Tuning a nanobody against RecX

The target is regulatory protein RecX from a Tissierellia bacterium: MIEKTEWTSKGVKITLQGEEYLIHTKAYLEANVCEGQEVDLDALLLRSGYYYGLEKAEGYLIRGLRTRKQLADYLLARDFVDPLESILDFLEEMGLINDLEYARVYYEQERRHRGSYAIIQRLRQRGVASAVLAKIEMQEDPKDVLEILLKKYSFWEDIDYKEEVKRKNFLLGRGFNHETINKAIKCAKNRKLEDKD

The starting nanobody, numbered sequentially along its chain: QVQLVESGGGLVQPGGSLRLSCVASGFTSSYTTQNWFRQAPGKEREFVAGVSIFSGGTYYADSVKGRFTVSRDDAKNTVYLQMNSLKPEDTGVYYCKRFYVQTYESLWGQGTQVTVSS

The two are predicted to dock like this:
């Protein structure tokens, strides 16, 4: 039985059996209870945690795009363990988290600096499933790789096979595929010969 | 009043195991989460594992799933973290935390150092 209620800026404080509980205002109003009435305390606390956790999640989402995993990690770090799945499912249903859209934005931001292998691995680390990644067409542009090469290496005349392999391995380490690397290296050799002042 | 004391940390080689304990002294409410966090050098504190209040289910960070197991012994007011197949990236200070759902207040332990190196 609810013995006492106190409305505050943080929520509704209720007293049951001499113990105080802070309940989210929306959860209290949903329960449609008042002083002198019985309440299912476990259900009320779970619903209260859902609304407090949702507020935290919304604040996190205002500051940028997040994967489902990033949001889960954020909520777990703030002790929203019990309402976790309900909050995540709701936000996905509303379109406020979407791992496919996250991956598309991430790809466009990173494609000039990283090859597809590196981007895929980084997206997997952020919690984007392989089935979602398969929906993204990742087309490497040899011009992006050429710019990397020309900034890093100024000497292109008469490089031996060992030096060429070293330069290819540098680009493989950035996750670019062999076809893109070979095209860019060929372009760099020809461009330095053509770029005469 | 209520204090959380972690133990069981130490130096271990990669592939080894450790078992952390967190003992609470004082009264505990049934509306309290019991979670493990860790902090690697130069990084922010991160969630590792926890136990749900209402379902009793366990939750794990992806980086430890399948290797770590959280459990409780309510008679001893103790929470355990069994850490198997340890990797160098598991190195850090491990903290237990209680979160009181009735007040939304937190209590942290002092932490125990875990170092995984060859």
């Amino acid at each position: 039985m609810i013995e006492k209620t106190e409305w505050t800026s943080k929520g509704v404080k209720i007293t049951l059996q001499g113990e105080e509980y802070l309940i989210h205002t929306k959860a209290y109003l949903e329960a449609n209870v008042c002083e002198g009435q019985e309440v299912d305390l476990d259900a009320l606390l779970l619903r209260s945690g859902y609304y407090y956790g949702l507020e935290k999640a919304e604040g996190y989402l205002i500051r940028g795009l997040r994967t489902r995993k990033q949001l889960a990690d954020y909520l777990l770090a703030r002790d929203f363990v019990d309402p976790l799945e309900s909050i995540l499912d709701f936000l996905e249903e509303m379109g406020l988290i979407n791992d496919l859209e996250y991956a598309r934005v991430y790809y466009e931001q990173e494609r000039r600096h990283r090859g597809s292998y590196a981007i895929i691995q980084r997206l997997r680390q952020r919690g984007v499933a392989s089935a979602v990644l398969a929906k993204i067409e990742m087309q490497e542009d040899p011009k992006d790789v050429l710019e990397i090469l020309l900034k890093k290496y100024s000497f292109w005349e008469d490089i031996d096979y060992k030096e060429e392999v070293k330069r290819k391995n540098f680009l493989l380490g950035r996750g670019f595929n062999h076809e893109t690397i070979n095209k860019a290296i060929k372009c760099a050799k020809n461009r330095k010969l053509e770029d005469k002042d | 009043q209520v204090q959380l004391v972690e133990s069981g940390g130490g130096l271990v080689q990669p592939g080894g195991s450790l078992r952390l304990s967190c003992v609470a002294s004082g009264f505990t409410s049934s509306y309290t989460t019991q979670n493990w966090f860790r902090q690697a050098p130069g990084k922010e504190r991160e969630f590792v594992a926890g136990v749900s209040i209402f379902s009793g289910g366990t939750y794990y960070a992806d980086s430890v799933k399948g290797r770590f197991t959280v459990s409780r012994d309510d008679a001893k007011n103790t929470v355990y973290l069994q850490m198997n197949s340890l990797k160098p990236e598991d190195t850090g200070v491990y903290y237990c935390k209680r979160f009181y759902v009735q007040t939304y207040e937190s209590l942290w332990g002092q932490g125990t150092q875990v170092t995984v190196s060859s």

Every structure and every effect on binding here is a computed prediction, not a measurement.

Which way does affinity move when the binder's serine 52 becomes threonine and phenylalanine 54 becomes tryptophan? Downward, the model predicts. Both CDR2 residues hydrogen bond to the target's Asp82, Phe54 through its backbone, and the ring also rests against Asp42, Leu45 and Leu46. The variant has no reliable pose, so crowding by the larger side chains is only a guess.

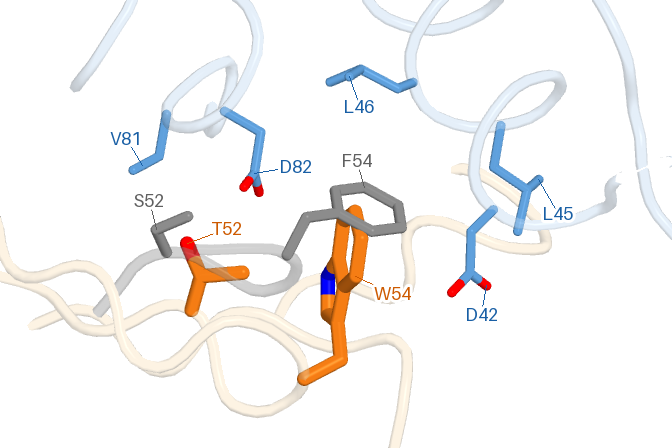
Serine 52 to threonine and phenylalanine 54 to tryptophan, overlaid on the earlier pose near Asp42, Leu45 and Asp82, with old side chains gray, new ones orange and target residues blue. In every panel, a dashed line is a polar contact in that particular model; the text follows the consensus of the predictions, so the two can differ.

Is changing phenylalanine 54 to glycine and tyrosine 59 to glutamate bad news for binding? Yes, predicted binding weakens. Glycine gives up the ring's packing, while glutamate puts a charge where CDR2's Tyr59 covers the target's Val81 and Leu84. Either could hurt, but the model cannot place this variant with confidence.

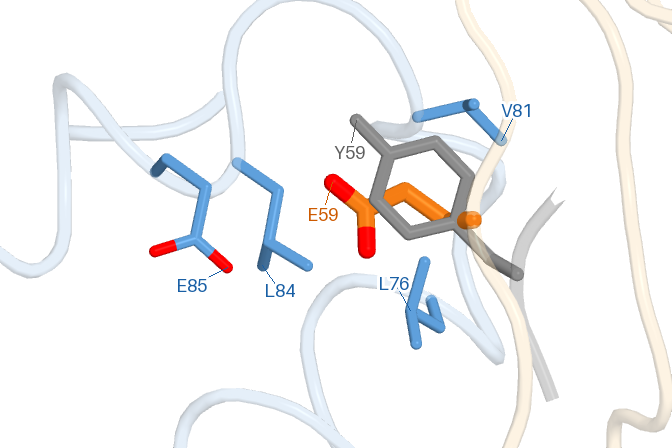
Tyrosine 59 to glutamate, with the target's Leu76, Val81, Leu84 and Glu85.

Does binding survive threonine 33 to glutamine with tyrosine 104 to alanine? Yes, it is predicted to stay about the same. In CDR3, alanine loses Tyr104's hydrogen bonds to the target's Ser48 and Gly49 backbone, and its packing on Tyr52. In CDR1, Thr33 only grazes the target's Asp79, whereas glutamine reaches Val81 and hydrogen bonds to Asp82. Gain and loss may cancel, and the starting sequence remains the working design.

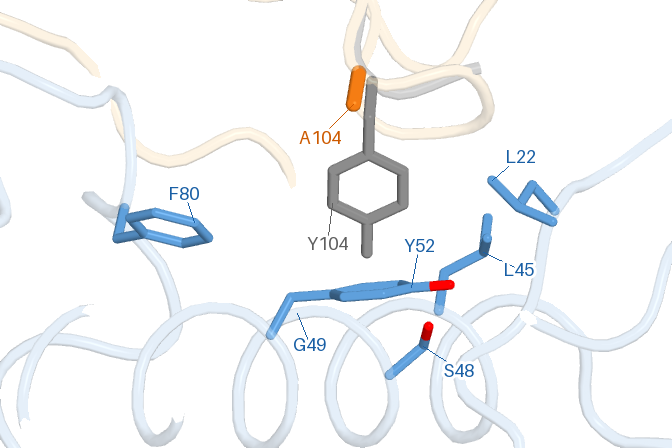
Tyrosine 104 to alanine, with the target's Ser48, Gly49 and Tyr52.

Where do tyrosine 31 to tryptophan and valine 51 to tyrosine send affinity? It is expected to fall. CDR1's Tyr31 nestles against the target's Tyr21, Leu41 and Leu45 and hydrogen bonds to Asp42, while CDR2's Val51 just brushes Val81. Both replacements are bulkier and may not fit, though no dependable pose emerges to show it.

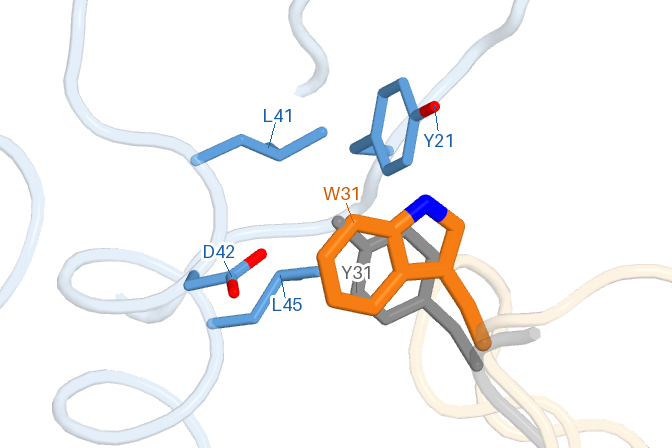
Tyrosine 31 to tryptophan, with the target's Tyr21, Leu41, Asp42 and Leu45.

Does it hurt to change tyrosine 31 to phenylalanine and asparagine 35 to serine? Yes, predicted binding drops sharply, and the pose becomes uncertain. Phenylalanine lacks the hydroxyl that can bond to the target's Asp42, and serine may be too short to keep Asn35's hydrogen bond from CDR1 to Asp79. Two small substitutions may thus remove two polar anchors.

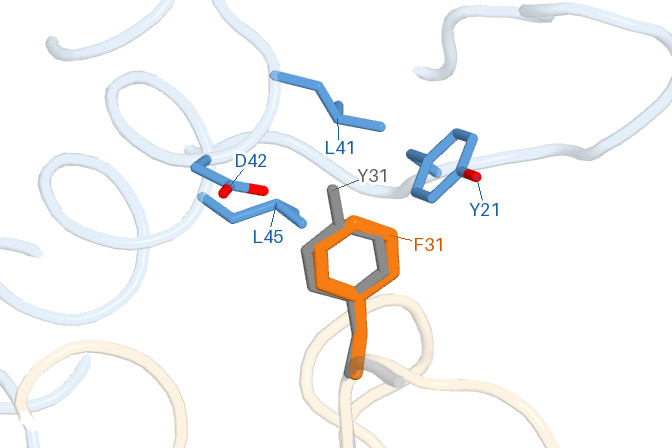
Tyrosine 31 to phenylalanine, with the target's Tyr21, Leu41, Asp42 and Leu45.

Does binding hold up under serine 30 to lysine and tyrosine 104 to glutamine? Yes, and it is predicted to improve, making this the working design. Gln104 still lies against the target's Tyr52 but drops the tyrosine's hydrogen bonds. Position 30 in CDR1 has no persistent contact before or after. The contacts do not explain the gain, although a positive charge may suit this acidic surface.

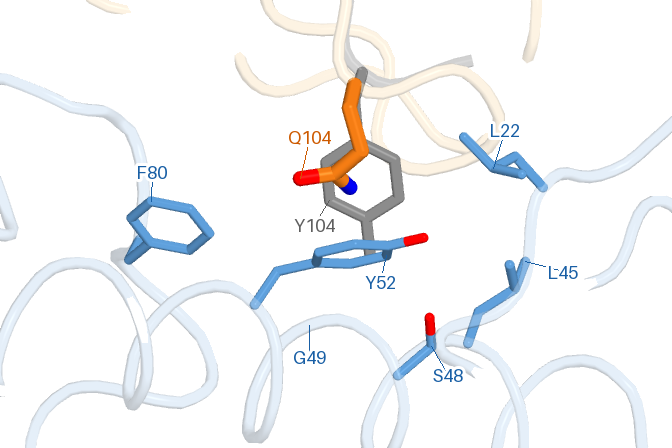
Tyrosine 104 to glutamine, with the target's Leu22, Ser48, Gly49 and Tyr52.

Which direction does affinity take with glycine 57 to arginine and valine 101 to leucine? Upward, by prediction, and both substitutions join the working design. Gly57 offers no lasting contact, but arginine reaches from CDR2 to form a salt bridge with Glu85 on a target helix. In CDR3, Leu101 only skims the target's Leu22 and Leu45, where valine packed against Leu45.

Elsewhere, the binder's Gln102 gains a hydrogen bond to the Glu20 backbone, while Asn35 lets go of Asp79 and Phe54 of Leu45. The salt bridge is a plausible source of the gain, but it is not tested alone.

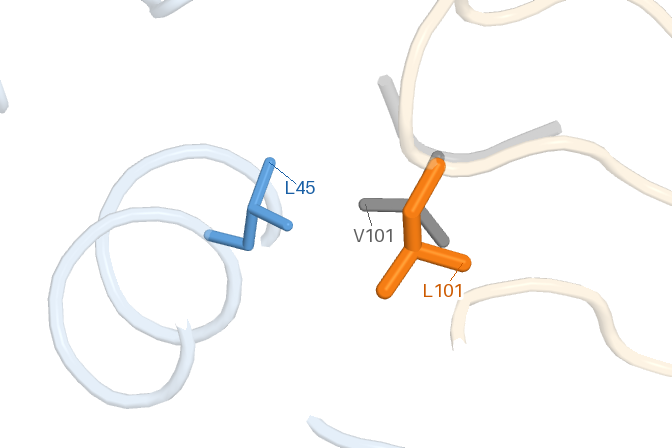
Valine 101 to leucine, with the target's Leu45.

Is tyrosine 59 to phenylalanine, paired with serine 106 to asparagine, a setback? Yes, a large one in the prediction. Tyr59 now touches the target's Leu76, Val81, Leu84 and Glu85, and phenylalanine keeps only Val81 and Leu84. CDR3 position 106 grazes the target's Asp79 either way. A polar tip at 59 may matter beside Glu85, though the asparagine could share the blame.

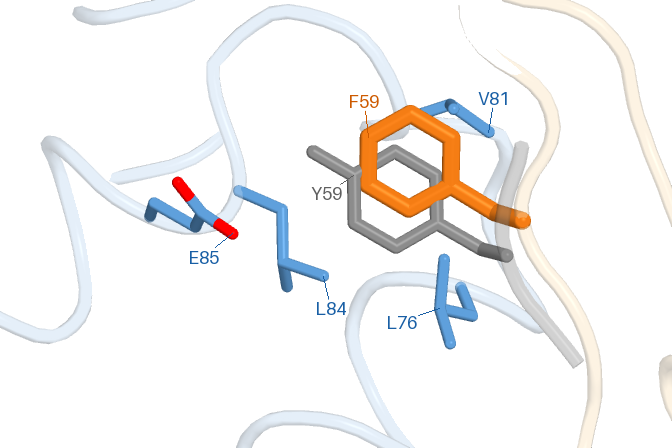
Tyrosine 59 to phenylalanine, with the target's Leu76, Val81, Leu84 and Glu85.

Does binding withstand serine 55 to glycine and lysine 97 to glycine? No, it is predicted to weaken greatly. CDR3's Lys97 lies against Asp79 in a target loop and forms a salt bridge with it, while CDR2's Ser55 lightly touches Asp82. Neither glycine holds a contact. The lost charge pair is the likelier cause, and added backbone flexibility may contribute.

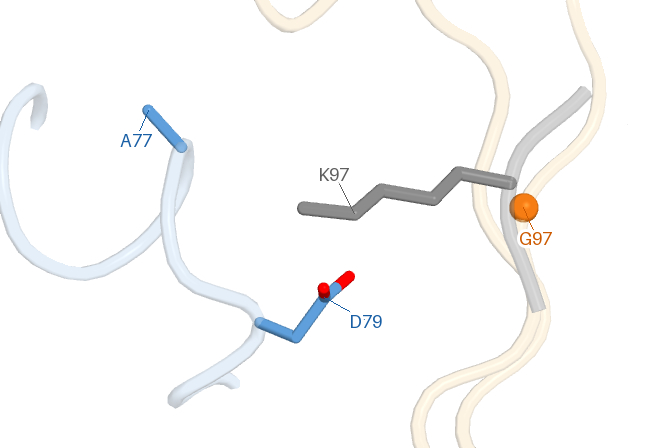
Lysine 97 to glycine, with the target's Ala77 and Asp79.

How does affinity respond to tyrosine 31 to arginine and tyrosine 59 to glutamate? Predicted affinity falls steeply. Arg31 forms a salt bridge with the target's Asp42 but loses Tyr21, and the binder's Lys30 gives up the bridge it makes to Asp42 in the working design. Glu59 keeps its packing only on Leu76 and sits near the like-charged Glu85. One salt bridge thus replaces another, probably at the cost of packing and repulsion.

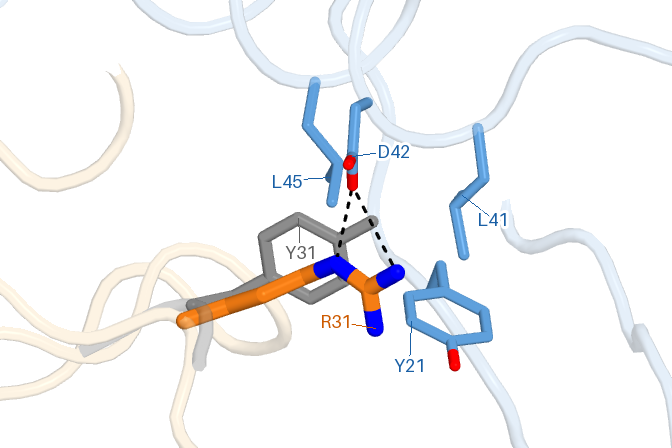
Tyrosine 31 to arginine, with the target's Tyr21, Leu41, Asp42 and Leu45.

Is it harmful to change lysine 97 to histidine and glutamine 104 to methionine? Yes, the computed loss is large, with no trustworthy pose. Histidine is shorter than lysine and mostly uncharged, so it probably cannot replace the bridge to the target's Asp79. Methionine's effect beside Tyr52 cannot be separated from that.

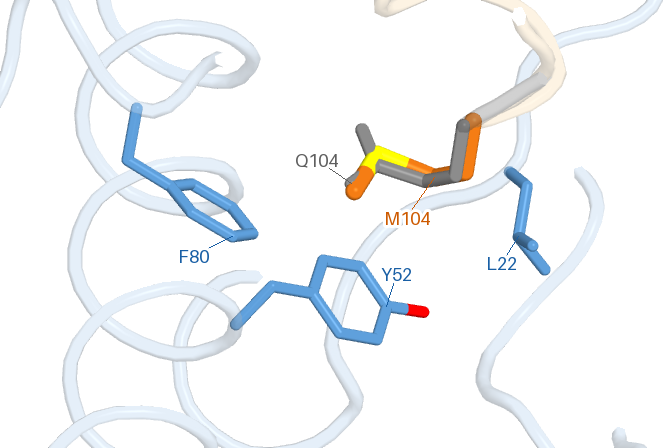
Glutamine 104 to methionine, with the target's Leu22, Tyr52 and Phe80.

Does binding come through phenylalanine 99 to asparagine and serine 106 to arginine intact? No, it is predicted to be far weaker. CDR3's Asn99 still rests on the target's Asp79, and Arg106 adds a salt bridge there and a hydrogen bond to the Arg78 backbone. These contacts do not account for the drop. Perhaps the ring at 99 supports the loop, or position 106 needs to stay small.

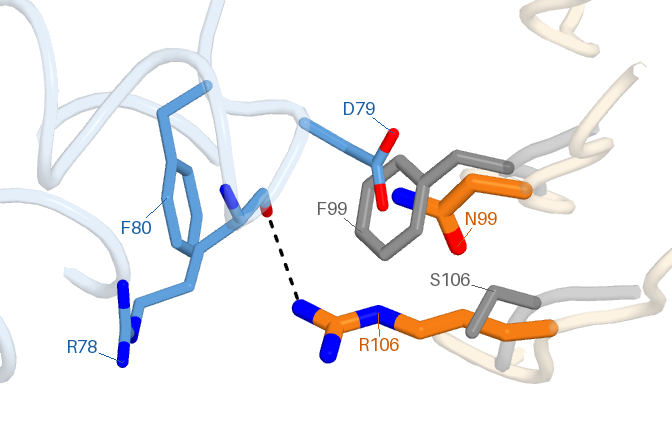
Phenylalanine 99 to asparagine and serine 106 to arginine, with the target's Arg78, Asp79 and Phe80.

What do isoleucine 53 to valine and phenylalanine 99 to tyrosine do to affinity? It is expected to stay about level, so neither is kept. CDR2's Val53 retains the backbone hydrogen bond to the target's Asp82 and adds packing there, while Tyr99 covers Asp79 as phenylalanine does. A backbone bond can outlast a side chain swap, and position 99 seems to accept either ring.

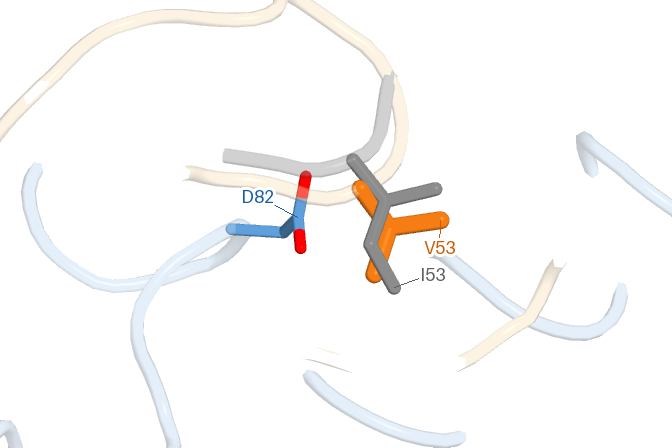
Isoleucine 53 to valine, with the target's Asp82.

Are lysine 97 to arginine and phenylalanine 99 to isoleucine bad news? Yes, modelled binding is much weaker, and no clear pose forms. Both original residues press on the target's Asp79. Arginine keeps the charge but has a broader tip, and isoleucine trades a flat ring for a branched chain, so shape may matter here as well as charge.

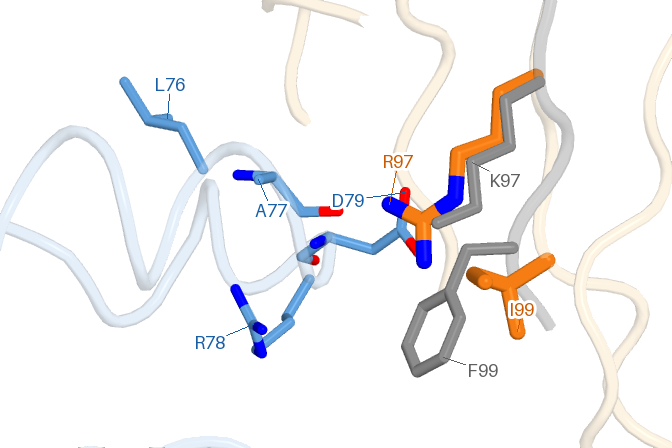
Lysine 97 to arginine and phenylalanine 99 to isoleucine, overlaid on the earlier pose beside the target's Leu76, Ala77, Arg78 and Asp79.

Does binding survive phenylalanine 54 to asparagine with tyrosine 59 to lysine? Yes, it is predicted to be roughly unchanged, and the working design stays as it is. Asn54 loses its hold on the target's Asp82 and only brushes Asp42 and Leu46, though the binder's Ser55 picks up a hydrogen bond to Asp82. Lys59 lays its carbon chain across Leu76, Val81 and Leu84 and forms a salt bridge with Glu85. Like tyrosine, it offers a greasy body and a hydrogen-bond donor, which may suit this patch.

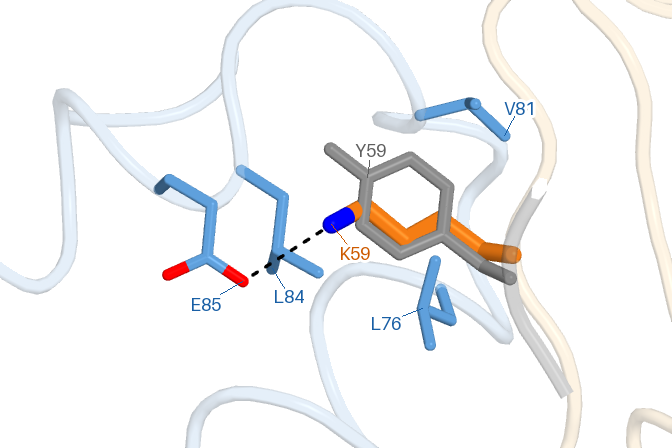
Tyrosine 59 to lysine, with the target's Leu76, Val81, Leu84 and Glu85.

Which way do tyrosine 31 to glutamine and threonine 33 to lysine shift affinity? Far downward, the model predicts, without settling on a pose. Glutamine lacks the ring that fits among the target's Tyr21, Leu41 and Leu45. Lysine may also be awkward at 33, where threonine sits at the edge of Asp82.

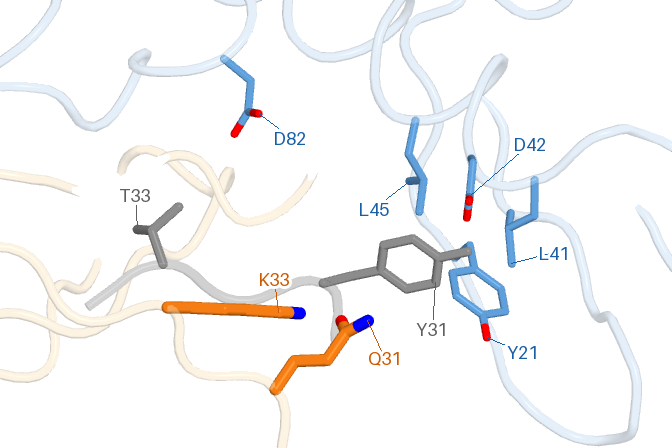
Tyrosine 31 to glutamine and threonine 33 to lysine, overlaid on the earlier pose near the target's Tyr21, Leu41, Asp42, Leu45 and Asp82.

Does changing both lysine 97 and glutamine 104 to tyrosine damage binding? Yes, severely in the prediction, and the pose is unresolved. Tyr104 sits comfortably against the target's Tyr52 in the starting design, so suspicion falls on position 97, where tyrosine cannot form the salt bridge to Asp79.

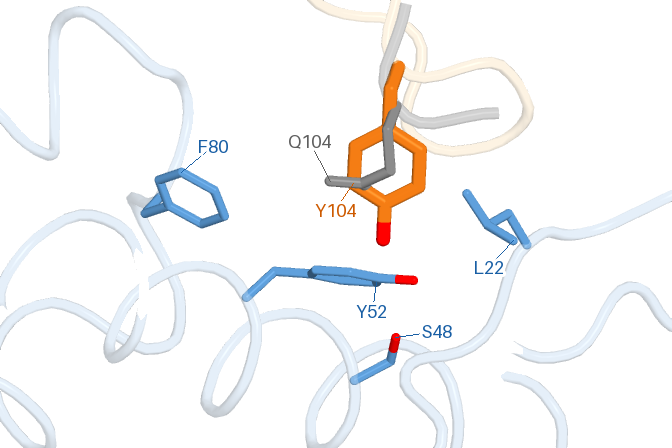
Glutamine 104 to tyrosine, with the target's Leu22, Ser48, Tyr52 and Phe80.

Does binding hold with threonine 33 to valine and isoleucine 53 to leucine? Yes, it is predicted to strengthen, and both substitutions are kept. Valine swaps threonine's hydroxyl for a methyl and packs against the target's Asp79 and Val81, instead of merely grazing Asp82. The binder's Leu53 and Phe54 lose their backbone bonds to Asp82, but Ser55 bonds to it and Asn35 regains Asp79. A snugger fit around this target loop may explain the gain, though neither substitution can claim it alone.

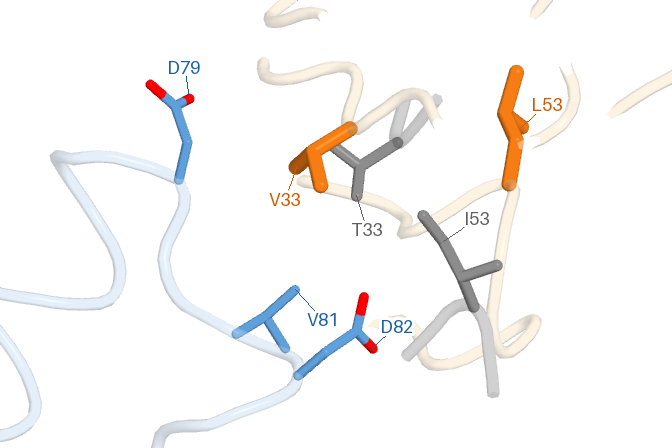
Threonine 33 to valine and isoleucine 53 to leucine, with the target's Asp79, Val81 and Asp82.

That variant is the best overall, with a confidently modelled interface and far better predicted binding than the start. It carries Lys30, Val33, Leu53, Arg57, Leu101 and Gln104: QVQLVESGGGLVQPGGSLRLSCVASGFTSKYTVQNWFRQAPGKEREFVAGVSLFSGRTYYADSVKGRFTVSRDDAKNTVYLQMNSLKPEDTGVYYCKRFYLQTQESLWGQGTQVTVSS

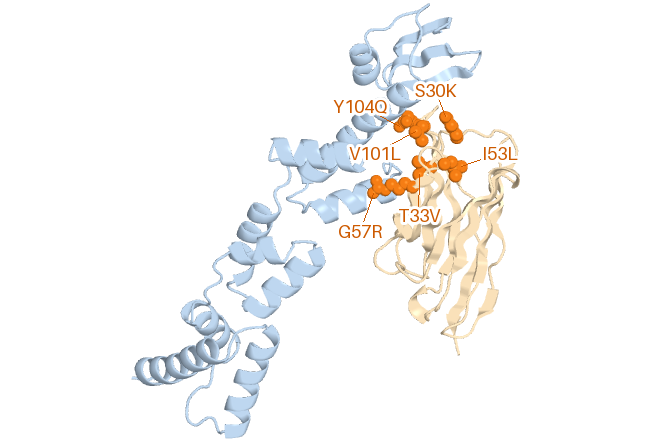
The final complex, with the target pale blue, the binder pale orange and the side chains that differ from the start as orange spheres.

The predictions favor a binder that meets RecX's acidic residues with well-placed positive charges and hydrogen-bond donors, while covering the hydrophobic patches between them. Tyrosine at 31 fits against the target's Tyr21, Leu41 and Leu45 and bonds to Asp42, and lysine at 97 pairs with Asp79. Every variant replacing either one fares worse, though always alongside a second substitution.

Around the target's Asp79 to Asp82 loop, the favored binder has an aromatic ring at 99, a small hydrophobic residue at 33, and hydrogen-bonding side chains at 35, 52 and 55. Position 59 appears to need a nonpolar body with a donor tip, as in tyrosine or lysine. Lys30 and Arg57 add salt bridges to the target's Asp42 and Glu85, the framework's Asp62 pairs with Lys69, and Gln102 holds the target strand from Glu19 to Leu22. Positions 53 and 104 look more forgiving.

The predictions argue against an acid at 59, a nonaromatic residue at 99, and probably anything larger than serine at 106. They also warn against trading a well-fitted ring for an extra salt bridge.